The target was a bacterial PqqD family protein.

Target sequence: MVGLIKKEFERRKGLSPDILRRARPVRNPVVESEAIENGVVLRAPLDSQPRPWLAKLARKMKLPETRTFELEAVGATVWELCDGKRTFGGIADELRKRYKMNRLEAEASLTAFLQTLTQRRLITMLLPKEEKKR

Starting binder: NHVKAEEPVDALLAIERVIMAAEAAGLKDVPITLNIEHRGKIYTAKMYYVSKTGKWYIRLPFEGKIYYLVYKDGDMSLADEEEEEIAKRLLNN

This is the structural model for those sequences.
Amino acid sequence: MVGLIKKEFERRKGLSPDILRRARPVRNPVVESEAIENGVVLRAPLDSQPRPWLAKLARKMKLPETRTFELEAVGATVWELCDGKRTFGGIADELRKRYKMNRLEAEASLTAFLQTLTQRRLITMLLPKEEKKR
Amino acid sequence: NHVKAEEPVDALLAIERVIMAAEAAGLKDVPITLNIEHRGKIYTAKMYYVSKTGKWYIRLPFEGKIYYLVYKDGDMSLADEEEEEIAKRLLNN
């Protein structure tokens, strides 16, 4: 499962594993967050979501024009660490430190989670070739 | 088929997921019923594909109203007058 998810992620973006590890995830600034007891609630405008028809249809049906995502404690930690300054590797190292995970567990879980956040346009992955190599 | 919609827009997204699954399975000649649970109430959506128009027609009762929707080529919208008439003929029985 982990290897299959990792291969699909790399195929979709055309990224090598080395480039992905040095990528820096950054929270989408239009997403609002609210801390809760054991996590965080994210609220994204429907206009920021991947389905362009969703906002227009929700408006016509008079439904809420935001989408809510609730993240449990580990996910909330990752969300805060997506500051555009830390690399994937740096975030994985922090998870290992905080949650007693081995490297493969941390990287696999982080890969799957960041792929989900990216697909929902909650974060963007800043690639190393477009940024200073530091 | 039963799905829980935490928010109203989750109902629309669930309908799209079911349509995409039906298309992937080659099941475009079978009417589909989807029970959507939202805030403890069950709403039964019905949908059917018409090859001549290339559209899925959807009847969605939700929170005291009945919505007629169409889905084609990754786009979901409210049915216009002609599309609503088609949906009623297909899905109100």

All structures here were predicted, and every binding outcome was computed from them rather than measured.

The first round made E16F/M76L/S77K in the binder, and predicted binding was essentially unchanged. On the first helix, F16 lay against target R51 and W53 as E16 had, but lost the salt bridge to R51. On the fifth strand, L76 took over methionine's contacts with target W53 and L57, and position 77 still only grazed L57. The salt bridge seemed dispensable in this combination, and the starting design was kept.

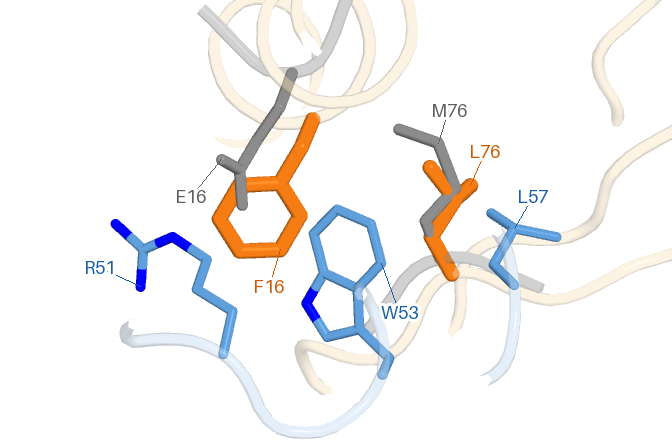
E16F/M76L beside target R51, W53 and L57, with old side chains gray, new ones orange and target residues blue. Each close-up shows one of several predicted models, with close polar atoms joined by dashes; the description keeps to bonds found in a majority of the models.

The binder was next changed by E7M/D10Y/M76D, and a large predicted impairment followed. No reliable complex emerged. E7, in the N-terminal loop, had hydrogen-bonded to target T68, and D10 had paired with target R67. Both acids were gone, while a new one replaced the methionine on hydrophobic target W53 and L57. Any of these could have been costly.

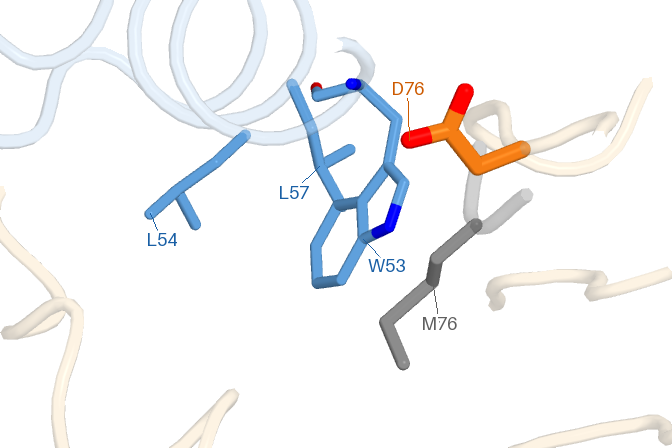
M76D on the earlier design's pose, near target W53, L54 and L57.

With P8V/E16R/F62L, modelled binding dropped sharply, leaving the binder's placement uncertain. P8 had rested on target L63 and P64, whereas F62 had only brushed L63. Arginine at 16 would have faced target R51, replacing attraction with repulsion, a plausible cause that this round did not isolate.

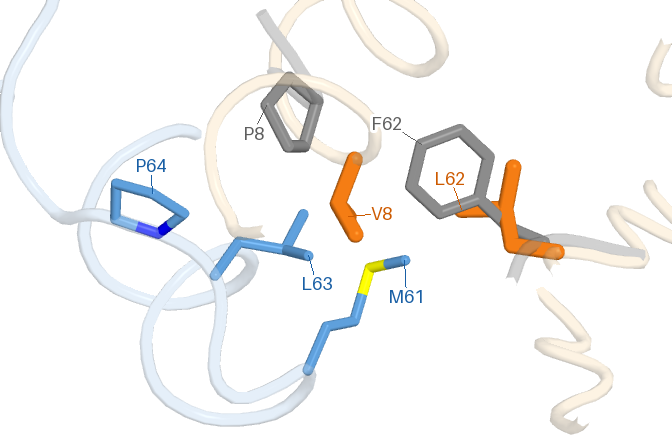
P8V/F62L on the earlier design's pose, near target M61, L63 and P64.

Introducing L13R/L69N/L78F greatly lowered predicted binding, with no dependable pose. Binder L13 had nestled against target W53, L54 and R67, so arginine would have brought positive charge to a largely hydrophobic site already holding one. The other edits put a polar group near target L57 and M61 and a bulkier ring by L57 and K60.

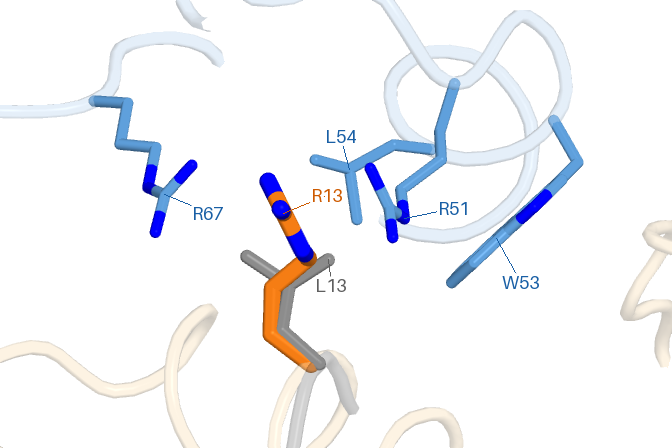
L13R on the earlier design's pose, near target R51, W53, L54 and R67.

The E16D/L69F/L78I variant was about level in predicted binding. The shorter D16 still formed a salt bridge with target R51. On the binder's fourth strand, F69 settled onto target L57 and M61, which leucine had scarcely reached. However, I78 lost touch with target K60, and binder P8 and L12 each gave up some packing. Gains and losses may have cancelled.

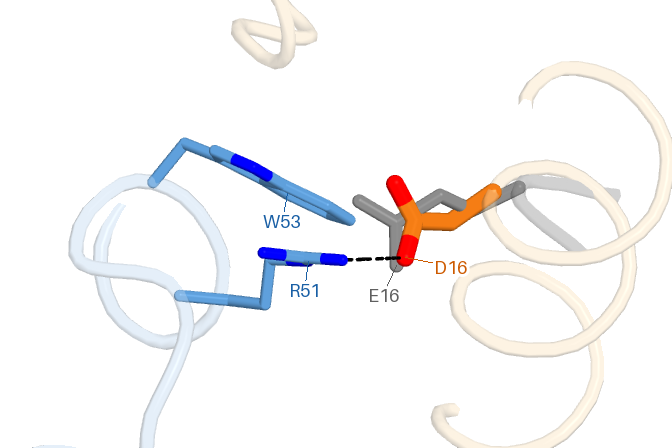
E16D beside target R51 and W53.

The edits E7D/Y67Q/D75L produced no net effect on computed binding. D7 kept a hydrogen bond to the backbone of target T68 and also touched R67. Q67 stayed against target M61 without tyrosine's hydrogen bond to its backbone, while L75 made fuller contact with target W53. The starting design remained the best design so far.

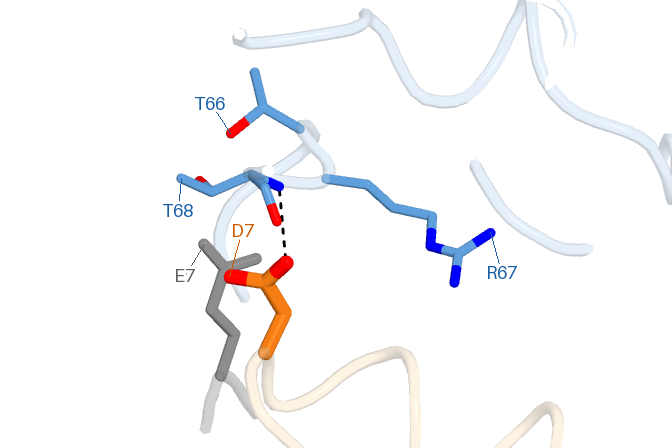
E7D beside target T66, R67 and T68.

Under L13P/M76L/L78I, predicted binding fell steeply and the complex could not be placed with confidence. M76L and L78I had each been tolerated in other combinations, so suspicion fell on L13P. Proline lacks a backbone amide hydrogen and can distort a helix, and it would also have removed leucine's reach toward target W53 and L54.

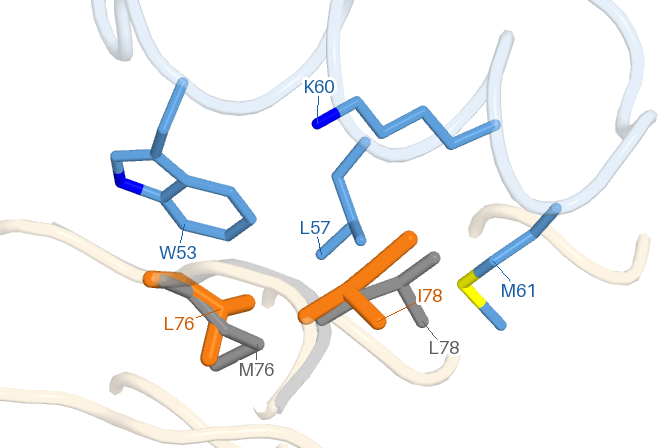
L78I/M76L on the earlier design's pose, near target W53, L57, K60 and M61.

Introducing E7S/Y67L/L78D lowered predicted binding. S7 made no lasting contact, forfeiting the hydrogen bonds to target T68, and L67 touched target M61 without hydrogen-bonding to it. D78 gained a salt bridge with target K60 but left L57, and binder L12 lost target L54 and M61. The new charge pair apparently could not repay those losses.

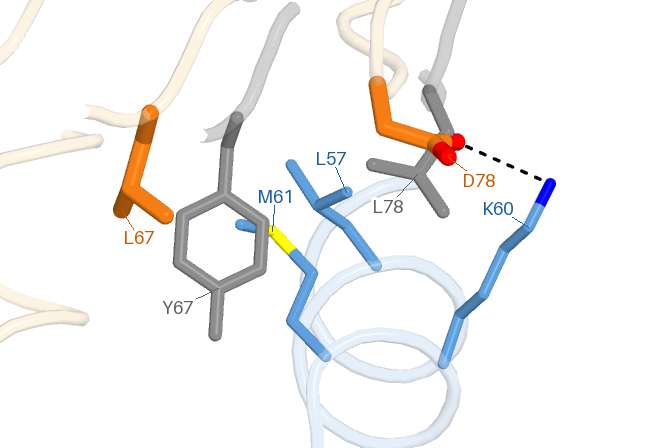
L78D/Y67L beside target L57, K60 and M61.

For P8R/L13K/E16D, predicted binding was severely impaired, and no trustworthy pose was found. E16D had been tolerated earlier, which pointed to the new positive charges. They replaced binder P8, on target L63 and P64, and binder L13, on target W53 and L54. Such nonpolar surfaces offer little compensation for stripping water from a charged group.

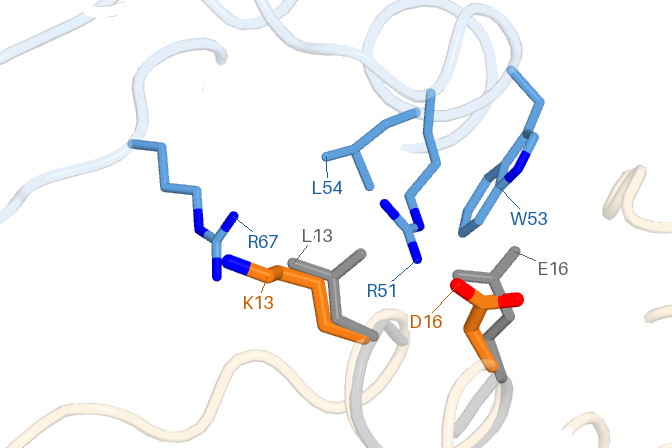
L13K/E16D on the earlier design's pose, near target R51, W53, L54 and R67.

The binder then received V9A/S77G/L78V, with no net predicted effect. A9 touched target L46 and L54 instead of L63, and G77 stayed marginal to the interface. V78 retained target K60 but lost L57, which binder L69 now contacted. Smaller hydrophobic residues thus seemed acceptable at 9 and 78.

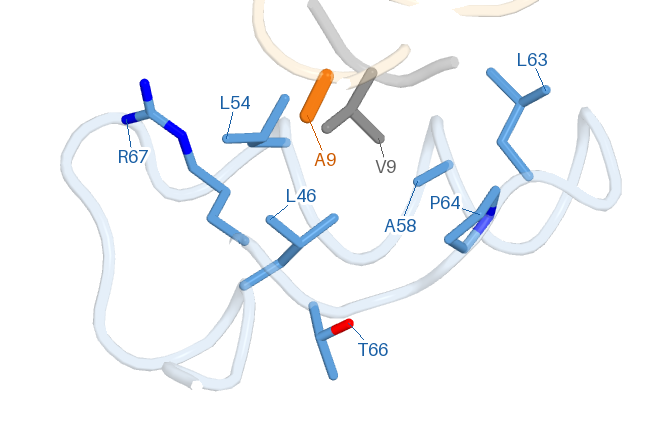
V9A among target residues including L46, L54 and L63.

With P8Q/D75F/M76F, modelled binding dropped heavily, and the predicted arrangement was unreliable. Glutamine replaced the proline lying on target L63 and P64, while adjacent aromatic rings arrived near target W53. Either losing proline or crowding the tryptophan could have explained the result.

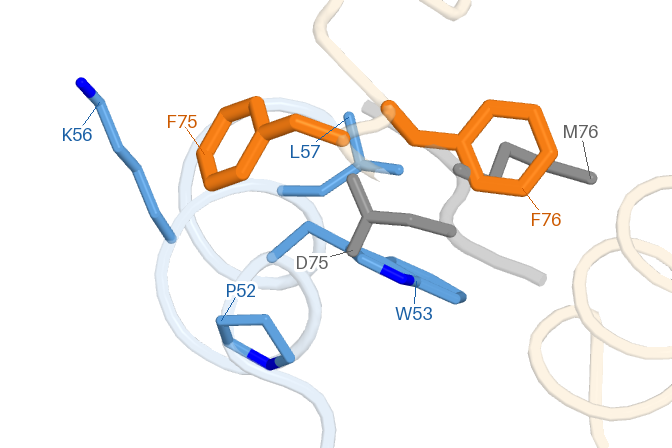
M76F/D75F on the earlier design's pose, near target P52, W53, K56 and L57.

Introducing E6L/E7D/L69F raised predicted binding. Binder E6 had made no stable contact, but L6 leaned on target E70, and the edit removed an acid from near that acidic residue. D7 kept the hydrogen bonds to target T68, and binder F69 again covered target L57 and M61. E7D and L69F had appeared in neutral variants, so E6L or the combination probably mattered. This became the best design so far.

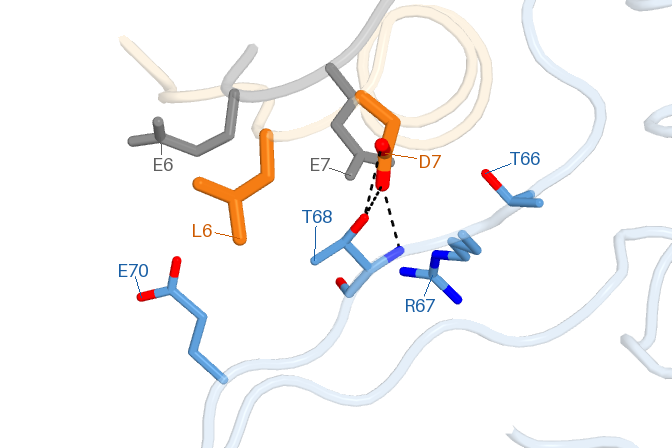
E7D/E6L beside target T66, R67, T68 and E70.

On that background, the K4R/D10E/M76L variant showed improved predicted binding. Where K4 had held no steady contact, R4 formed a salt bridge and a backbone hydrogen bond with target E70. The longer E10 paired with target R120 as well as R67, and L76 preserved the contacts with target W53 and L57. Binder V3 also settled against target F69, L71 and F113, although D7 loosened its hold on target T68. Better anchoring of the N-terminus was a likely contributor, and all three edits were carried forward.

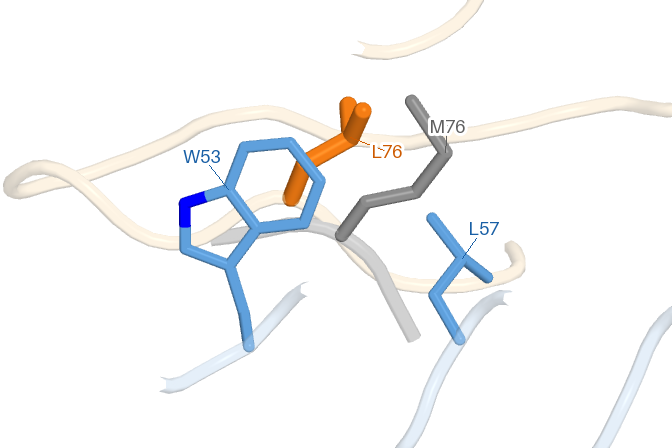
M76L beside target W53 and L57.

The binder was then changed by E16D/L34D/N35D, and a further predicted enhancement followed. D16 kept the salt bridge to target R51 but lost a hydrogen bond to W53. Positions 34 and 35, on the first strand, had no steady target contact before or after. Elsewhere, binder L6 reached target F69, and D7 traded target R67 for a hydrogen bond with T66. The contacts did not clearly explain the gain. This variant became the best design so far.

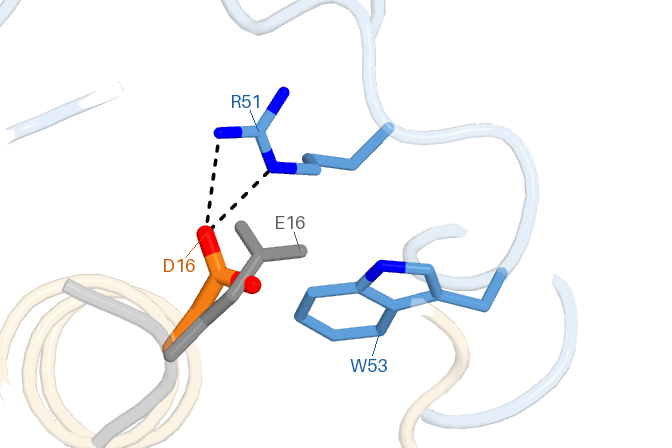
E16D beside target R51 and W53, with the old binder laid onto the new pose.

With E10Y/L12F/G74N, predicted binding plunged, and no credible pose remained. Tyrosine could not reproduce E10's salt bridges to target R67 and R120. Binder L12 had fitted among target W53, L54, L57 and M61, where a ring might have been too bulky. G74 had hydrogen-bonded to target W53 through its backbone, in a loop that may have needed glycine's flexibility.

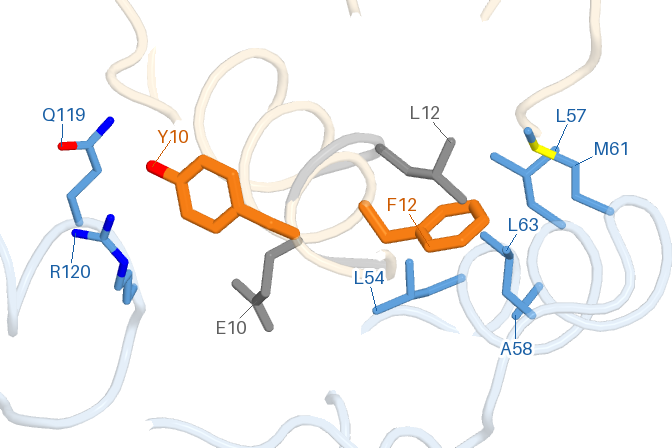
L12F/E10Y on the earlier design's pose, near target residues including L54, L57, M61 and R120.

Introducing R4T/L6K/L13F markedly lowered predicted binding and left the pose unresolved. Binder R4 and L6 had made backbone hydrogen bonds with target E70 and T68, with leucine also lying along target F69. New side chains need not break backbone bonds, but lysine might have disturbed that packing. Phenylalanine at 13 might also have crowded target W53 and L54.

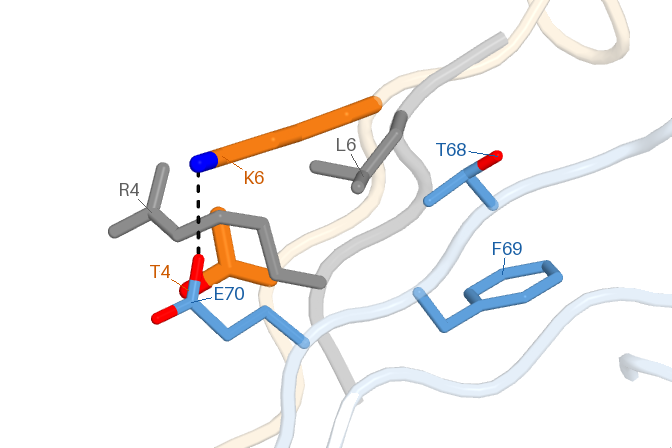
L6K/R4T on the earlier design's pose, near target T68, F69 and E70.

The V3S/R17E/Y67R variant was strongly impaired in predicted binding. V3 had occupied a patch formed by target F69, L71, F113, T116 and L117, but the small, polar serine made no lasting contact. The pose shifted, and the backbone bonds from binder R4 and L6 vanished. E17 removed a like-charge approach to target R120, yet formed no salt bridge and lost target Q119. Binder R67 still touched target M61. Release of the N-terminal anchor was a reasonable, though unisolated, explanation.

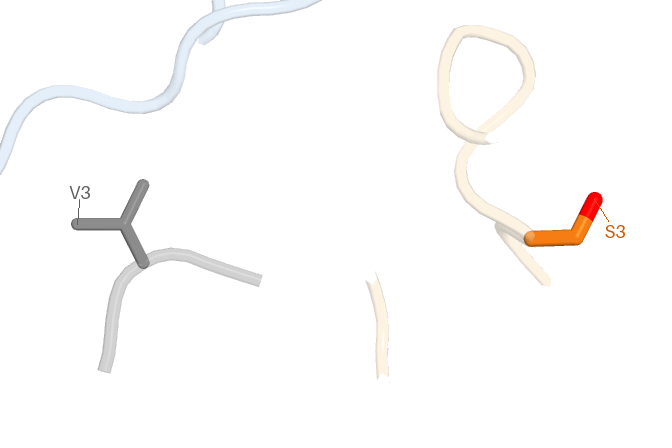
V3S with the old binder laid onto the new pose and no target residue close enough to draw.

The overall best design came from the E16D/L34D/N35D round and carried K4R/E6L/E7D/D10E/E16D/L34D/N35D/L69F/M76L. Its predicted binding was far better than the starting design's, with a confidently modelled interface.

Final binder: NHVRALDPVEALLAIDRVIMAAEAAGLKDVPITDDIEHRGKIYTAKMYYVSKTGKWYIRLPFEGKIYYFVYKDGDLSLADEEEEEIAKRLLNN

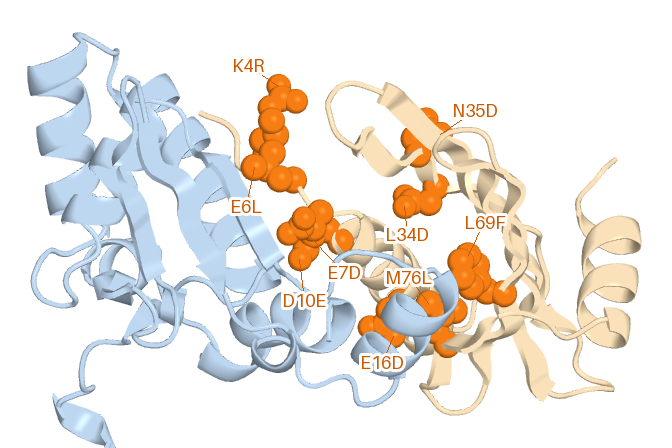
The final complex, with the target pale blue, the binder pale orange and side chains differing from the start as orange spheres.

The predictions favored hydrophobic cover for the target's helical patch of W53, L54, L57 and M61, supplied by binder L12, L13, F69, L76 and L78, with P8 on nearby target L63 and P64. They also favored an N-terminal loop laid along the target's strand: V3 in the patch around target F69 and F113, R4 and L6 pairing their backbones with target E70 and T68, and an acid at 7 hydrogen-bonding to T68. An acid at binder position 10 suited target R67 and R120, and one at 16 suited R51, though the latter appeared less essential.

Since edits always came in groups, the cautions remained inferences. The predictions disfavored every variant that replaced binder P8 or L13, or put tyrosine at 10. They also argued against charge in the hydrophobic patch, larger rings at 12, 76 or 78, arginine at 16, and serine at 3 or 7.